Researcher: A tryptophan on one of the target's helices marks this site. The target is an HTH hxlR-type domain-containing protein from Bacteroidota, possibly just one domain of it, and the binder is a nanobody, numbered sequentially along its chain.

Target: MLSIKDALEAVEGRWKLLILYSLCSGPKRFSEIGREVAGITDKTLAKELKALQANKLIKRDVYDTSPPTVEYTITKHGRSLNKVLYELWNWGLAHRKEVIGK

Starting nanobody: QVQLVETGGGLVQAGGSLRLSCAASGRSISGYSVAWFRQAPGTEREFVALITKNGRTHYADSVKGRFVISRDNDKNMAYLQMNSLKSEDTAIYYCGAGFDFLIALPVEADEINYWGQGTQVTVSS

Backbone model:
């Protein structure tokens, strides 16, 4: 039961999966993610990025440039969620058929 | 439960062109990224090109500017136009479909859920 709770908490809410999706095209800076995830505020984005980083779904890198560059990248652990989402999607198709009949 | 069948392979002289097709059945590919990989004897499958469900494309450096990937969701097809072919392009070409929610670039083979059987492309000098 605890492992399922941990998985659900890692991706819960309206923003975490959208942020991960944004990062699938490559590393991005904070403002780039904010532009791609429609409707998210900077305060919420900062909170969500910290949560994703704490769960090792993304990494934050600081590059020694002038001025310093901060980039966020989806990790291999973050990418592994795709298989989970695929199975959930398949289950959802079968579930819809069971409940609605098509 | 997507079945994929590649066609369009064959023998071509260097500098020539081929167009590969990937025909899908069983399920629409509209929810999937479609990728082409290739494998020469004694090597691992190598990424060639990707087209996401939203039409974004990505290419291996070795084929940029020469290959064009496209898709036609209404026909359940994807295509790889290969121009300016080189002997180094000789390989079995595989079409693959991966569930397109968190497919990151560069694409890894283990992110592909379904593979076709492959089609041989041979480039003679």
């Amino acid at each position: 039961m605890l492992s399922i709770k941990d998985a659900l908490e890692a991706v819960e809410g309206r923003w975490k999966l959208l942020i991960l999706y944004s990062l699938c095209s490559g590393p991005k800076r904070f403002s780039e993610i904010g532009r791609e995830v429609a409707g998210i505020t900077d305060k919420t984005l900062a909170k969500e990025l910290k949560a994703l980083q704490a769960n090792k779904l993304i990494k934050r890198d600081v590059y020694d440039t002038s001025p310093p560059t901060v980039e966020y990248t989806i990790t291999k652990h973050g990418r592994s969620l795709n298989k989970v989402l695929y199975e959930l999607w398949n289950w959802g198709l079968a579930h819809r058929k069971e409940v609605i009949g098509k | 439960q997507v079945q994929l069948v590649e066609t369009g392979g064959g023998l071509v002289q260097a500098g020539g062109s081929l167009r590969l097709s990937c025909a899908a059945s069983g399920r629409s590919i509209s929810g999937y990224s479609v990728a082409w990989f290739r494998q020469a004897p004694g090597t691992e499958r190598e990424f060639v090109a990707l087209i996401t469900k939203n039409g974004r494309t990505h290419y291996a450096d070795s084929v940029k500017g020469r290959f064009v990937i496209s898709r036609d969701n209404d026909k359940n097809m994807a295509y790889l136009q290969m121009n300016s072919l080189k002997s180094e392009d000789t390989a079995i070409y595989y079409c693959g479909a991966g569930f397109d929610f968190l497919i990151a670039l560069p694409v890894e083979a283990d992110e592909i859920n379904y593979w076709g059987q492959g089609t041989q492309v041979t480039v003679s000098s």

Modeller: That is the target's Trp89, near its Leu85 and Tyr86. The binder's CDR3 loop makes most of the contacts, helped by CDR1. Every structure and outcome here is predicted by computer, and none is measured.

Researcher: The first step is F99V with L105P. The binder's Phe99 rests against the target's Leu85, Tyr86 and Trp89, while Leu105 shares a backbone hydrogen bond with the target's Cys24. What happens?

Modeller: The pair comes out far behind in the prediction, with no reliable placement. Valine covers less surface and proline lacks a backbone NH, so either could be responsible.

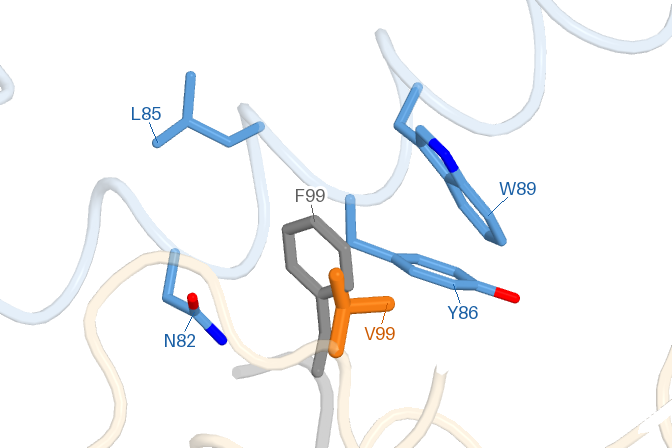
F99V beside the target's Asn82, Leu85, Tyr86 and Trp89, with the old side chain gray, the new one orange and target residues blue. In every panel, a dashed line is a polar contact in that particular model; the text goes by what most predictions agree on, which may be fewer bonds.

Researcher: Back on the starting baseline, what about R56T and E108K? Arg56 grazes the target's Ser25, and Glu108 its Lys76 and Arg79.

Modeller: Predicted binding is much weaker, and the pose is uncertain. Lysine may be repelled by those positive neighbours, though R56T could also matter.

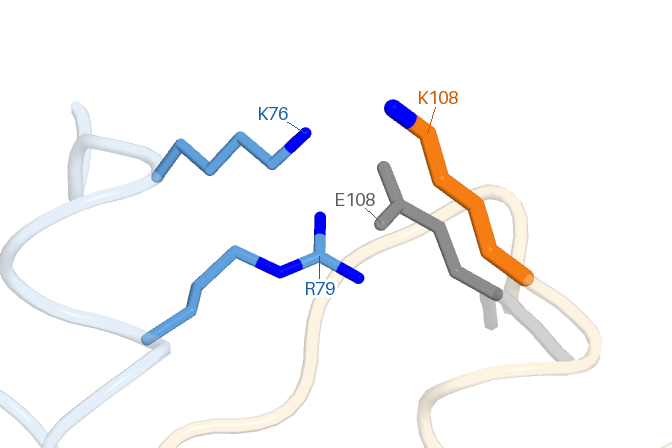
E108K, overlaid on the earlier pose, near the target's Lys76 and Arg79.

Researcher: And G31N? This CDR1 glycine has no consistent contact with the target.

Modeller: It is predicted to bind more tightly and becomes the baseline. Asn31 lies against the target's Trp89, probably covering ring surface that glycine cannot reach.

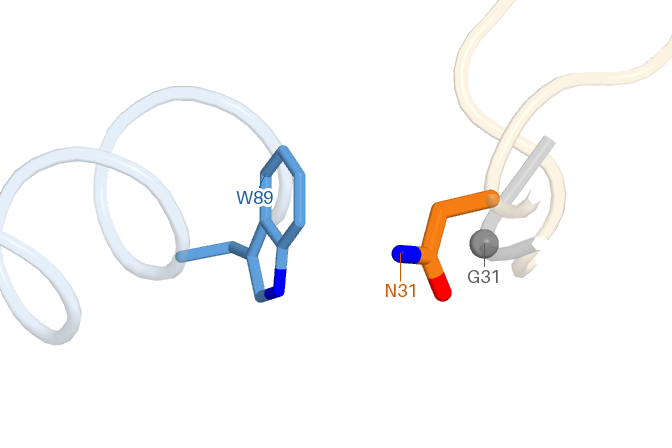
G31N beside the target's Trp89.

Researcher: Next come E111S, N113G and Y114F. Glu111 forms a salt bridge with the target's Arg79, Asn113 leans on its Tyr86, and Tyr114 hydrogen-bonds to that tyrosine.

Modeller: This step falls far behind in the prediction, without a dependable pose. A charge, an amide and a hydroxyl disappear together, so their costs cannot be separated.

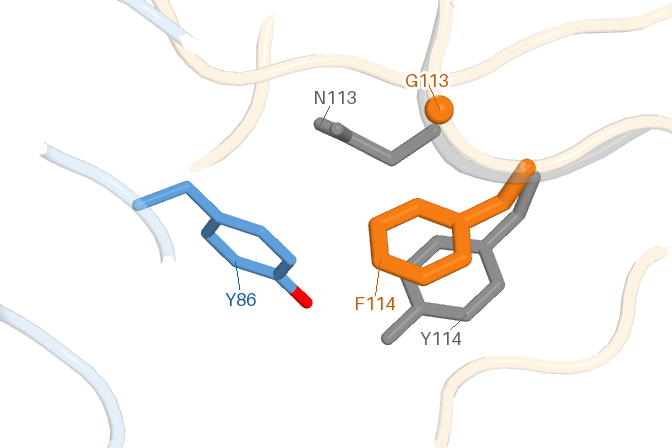
Y114F and N113G, overlaid on the earlier pose, around the target's Tyr86.

Researcher: What does E111A do alone, at the glutamate paired with the target's Arg79?

Modeller: The design is predicted to bind far more weakly, and no convincing complex emerges. Alanine cannot form the salt bridge, which suggests that this charge pair anchors the loop.

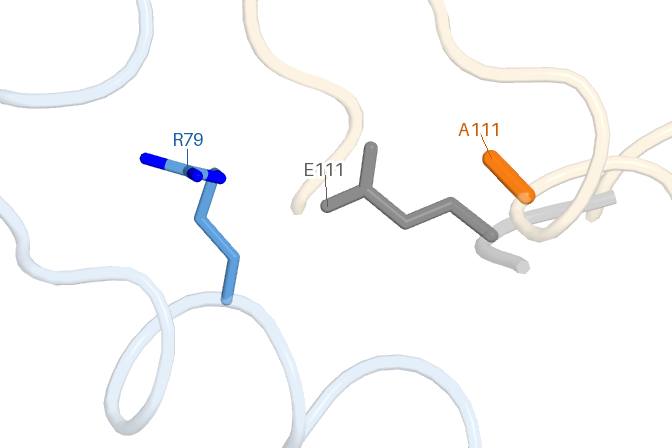
E111A opposite the target's Arg79.

Researcher: How about F101M with E108R? Phe101 touches the target's Leu17 and Leu85, and Glu108 brushes its Arg79.

Modeller: They come out behind in the prediction, although the binder's Tyr32 gains contact with the target's Trp89. Met101 keeps Leu85 but loses Leu17, and Arg108 sits against the target's Arg79 and near its Lys76. Poorer packing and charge repulsion are both plausible.

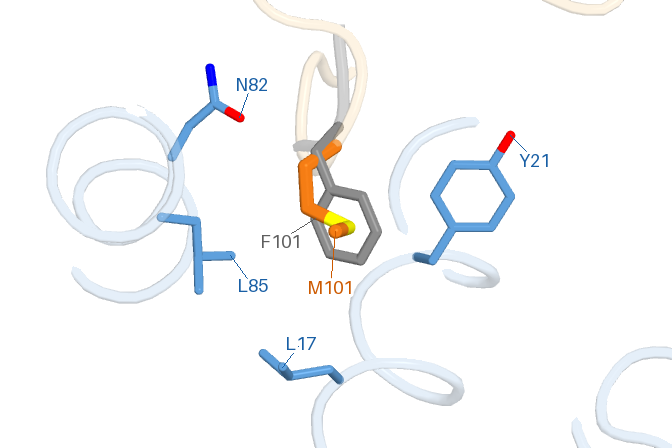
F101M among the target's Leu17, Tyr21, Asn82 and Leu85.

Researcher: Then L102F and E108L? Leu102 nestles among the target's Leu20, Tyr21, Cys24, Leu81, Asn82 and Leu85, and Glu108 still skims its Arg79.

Modeller: The prediction puts them far behind, with placement unresolved. A ring may suit that pocket less well, or the loop may miss its negative charge.

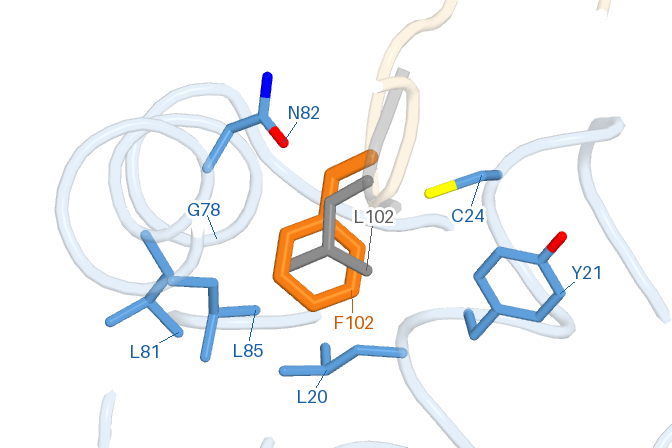
L102F amid the target's Leu20, Tyr21, Cys24, Leu81, Asn82 and Leu85.

Researcher: Take L102M, I103V and Y114F. Leu102 fills that pocket, Ile103 lightly touches the target's Cys24 and Asn82, and Tyr114 hydrogen-bonds to its Tyr86.

Modeller: This version is predicted to bind more weakly. Met102 keeps a backbone bond to Asn82, but its packing shrinks to Leu20 and Leu81. Val103 changes little, and Phe114 touches Tyr86 without a hydrogen bond. The binder's Arg27 and Tyr32 also lose hydrogen bonds, so the cost may be spread around.

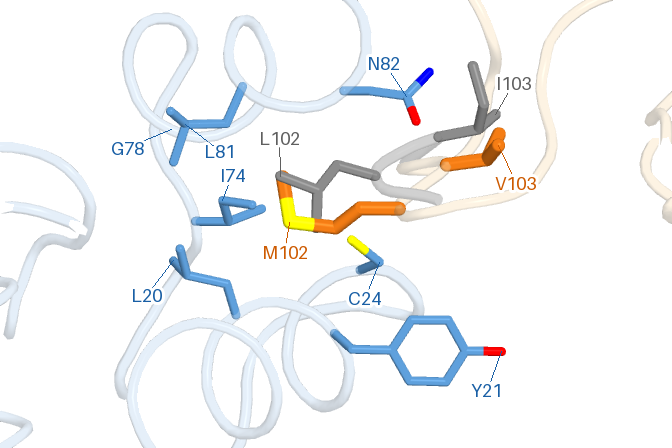
L102M and I103V near the target's Leu20, Tyr21, Cys24, Leu81 and Asn82.

Researcher: What of A104L? The alanine sits against the target's Cys24 and Arg79.

Modeller: It lands far behind in the prediction and has no trustworthy pose. The gap probably has too little room for leucine.

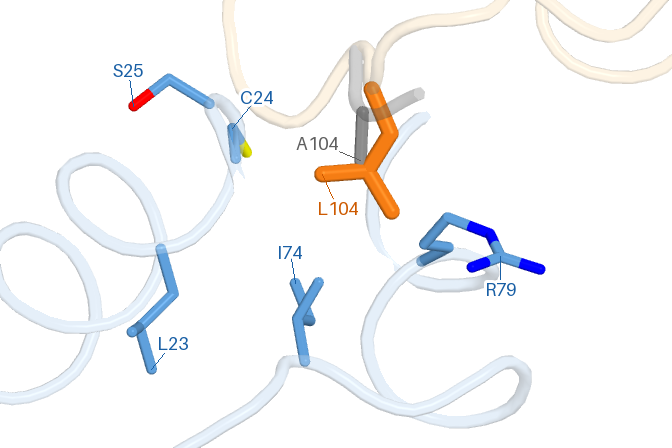
A104L near the target's Cys24, Ile74 and Arg79.

Researcher: And Y32S with P106M? Tyr32 presses on the target's Tyr86 and hydrogen-bonds to it, while Pro106's backbone bonds to its Arg79.

Modeller: Much weaker binding is predicted, with no settled arrangement. Serine gives up the aromatic ring, and replacing proline may loosen the loop. Either could explain it.

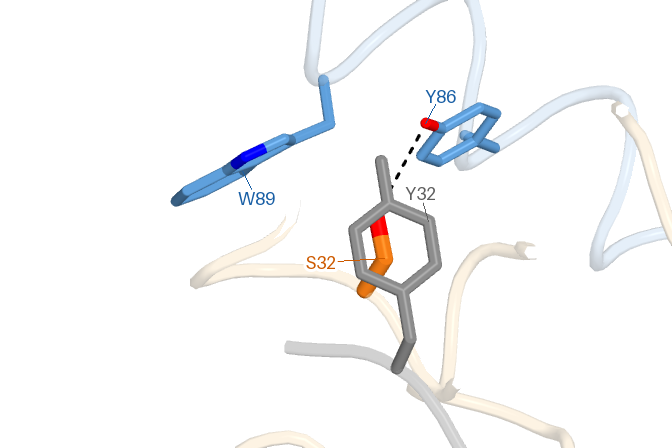
Y32S near the target's Tyr86 and Trp89.

Researcher: Consider G98L, I103T and I112L. Gly98 and Ile112 make no regular target contact, and Ile103 only brushes the target's Cys24 and Asn82.

Modeller: Together they come out ahead in the prediction and form the new baseline. Leu98, Thr103 and Leu112 just reach the target's Asn82, Cys24 and Lys83, respectively, and the binder's Glu108 gains a salt bridge to the target's Lys76. Such light contacts explain little, but the loop may sit more favorably.

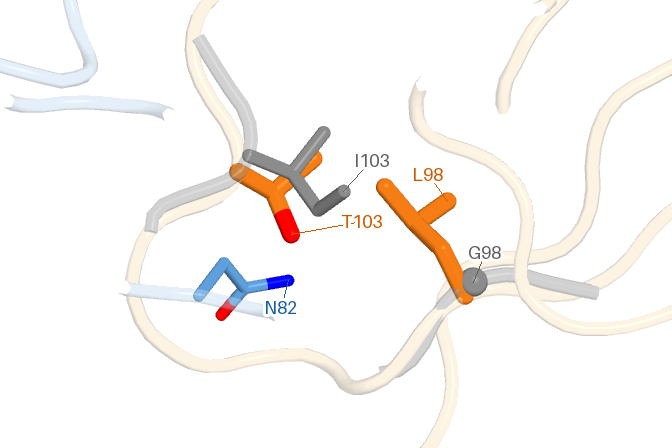
I103T and G98L near the target's Asn82.

Researcher: What about F99W and T103V? Phe99 covers the target's Leu85, Tyr86 and Trp89, with a backbone bond to its Asn82, and Thr103 grazes its Cys24.

Modeller: The pair is predicted to bind more tightly, so both edits join the baseline. Trp99 and Val103 keep the same partners. The binder's Arg27 gains a hydrogen bond to Tyr86 and its Leu112 a backbone bond to the target's Lys83, while its Leu102 loses Leu85. The larger ring may cover the patch better, though neither edit is isolated.

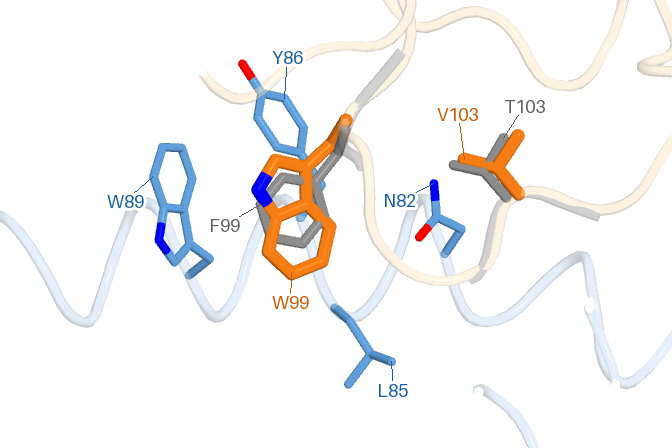
F99W and T103V, with the target's Asn82, Leu85, Tyr86 and Trp89.

Researcher: How does L102F fare with N113P? Leu102 occupies the pocket around the target's Leu20 and Leu81, and Asn113 rests on its Tyr86.

Modeller: That combination trails far behind in the prediction. Phe102 keeps the old partners and adds the target's Ile74 and Leu85, but Pro113 leaves Tyr86. The binder's Arg27, Phe101 and Asp110 lose contacts too. The ring or the proline may shift the loop, outweighing the extra packing.

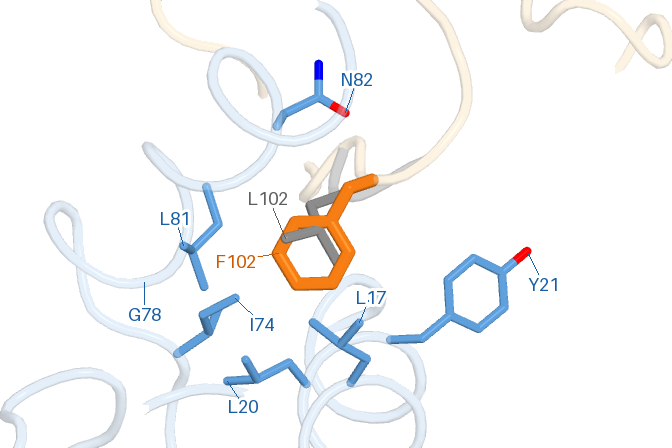
L102F among the target's Leu20, Tyr21, Ile74, Leu81 and Asn82.

Researcher: And F101E, E111D and N113S? Phe101 lies on the target's Leu17, Tyr21 and Leu85, Glu111 pairs with its Arg79, and Asn113 meets its Tyr86.

Modeller: Predicted binding drops sharply, and no credible pose remains. Glutamate would put charge on a greasy surface, while the shorter aspartate and serine may miss their partners.

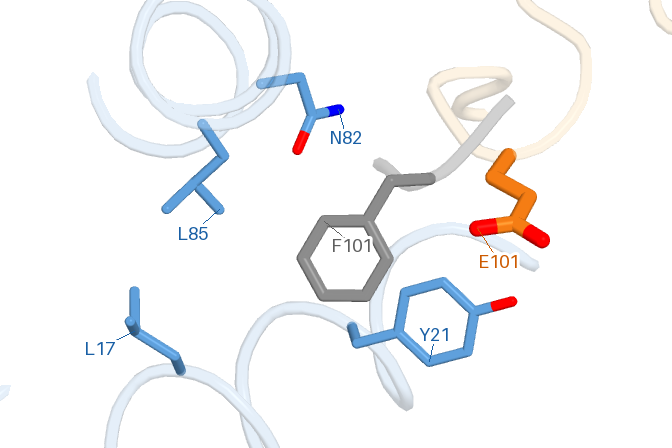
F101E near the target's Leu17, Tyr21, Asn82 and Leu85.

Researcher: What happens with W99Y, F101N and Y114F? Trp99 spans the target's Leu85, Tyr86 and Trp89, Phe101 its Leu17, Tyr21 and Leu85, and Tyr114 hydrogen-bonds to its Tyr86.

Modeller: The trio comes out behind in the prediction. Tyr99 keeps the same partners, Asn101 hydrogen-bonds to Tyr21 but leaves both leucines, and Phe114 loses its bond. The binder's Leu102 and Leu105 gain contacts, while its Arg27 and Leu112 lose hydrogen bonds. The new contacts apparently do not repay the losses.

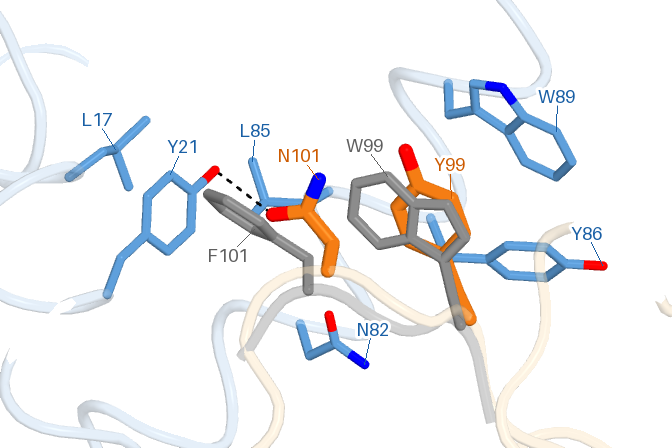
W99Y and F101N beside the target's Leu17, Tyr21, Leu85, Tyr86 and Trp89.

Researcher: And Y32L with A104P? Tyr32 touches and hydrogen-bonds to the target's Tyr86, and Ala104 meets its Cys24 and Arg79.

Modeller: They are predicted to bind far more weakly. Leu32 has no lasting contact, and Pro104 keeps only Arg79. The binder's Phe101 shifts from the target's Tyr21 toward its Tyr86 and Trp89, while Arg27 and Trp99 lose contacts, suggesting a less favorable seating.

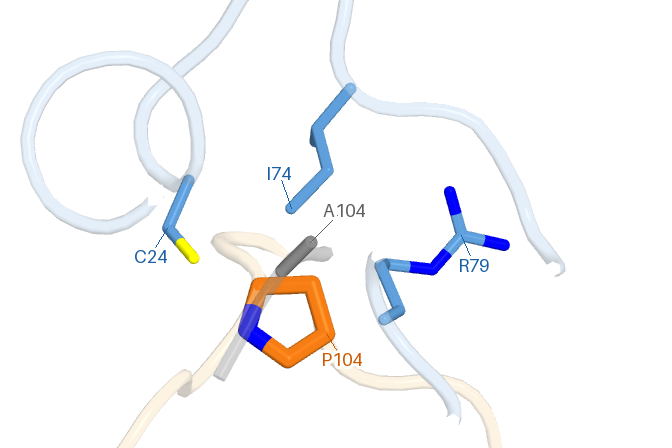
A104P near the target's Cys24, Ile74 and Arg79.

Researcher: Which design is best overall?

Modeller: The baseline carrying G31N, G98L, F99W, I103V and I112L. It comes out far ahead of the start in the prediction, with a confidently modelled interface.

Final nanobody: QVQLVETGGGLVQAGGSLRLSCAASGRSISNYSVAWFRQAPGTEREFVALITKNGRTHYADSVKGRFVISRDNDKNMAYLQMNSLKSEDTAIYYCGALWDFLVALPVEADELNYWGQGTQVTVSS

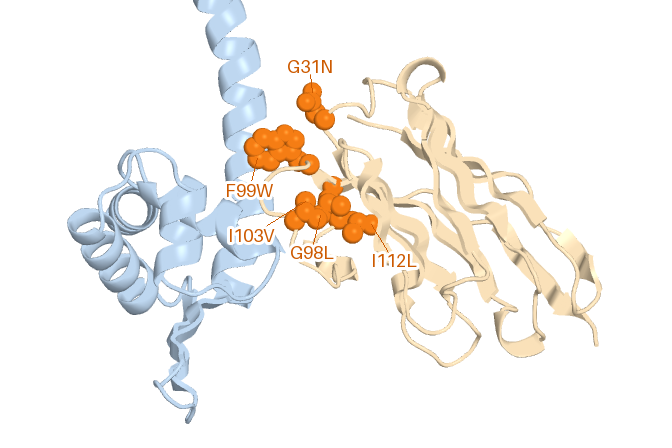
The final complex, with the target pale blue, the binder pale orange and side chains that differ from the start as orange spheres.

Researcher: So what does this target want from a binder?

Modeller: The predictions favor hydrophobic cover from CDR3: a large aromatic at 99 over the target's Leu85, Tyr86 and Trp89, phenylalanine at 101 against its Leu17 and Tyr21, and leucine in the pocket at 102. The binder's backbone at 99 and 102 hydrogen-bonds to the target's Asn82.

Around that core, they favor binder tyrosines at 32 and 114 and asparagine at 113 against the target's Tyr86, asparagine at 31 on its Trp89, and acidic residues at 108, 110 and 111 facing its Lys76 and Arg79.

Single edits give the clearest warnings: avoid stripping the binder's Glu111 of its charge or putting bulk at its Ala104. Combined edits argue more tentatively against positive charge at 108, polar residues at 101 and new prolines in CDR3.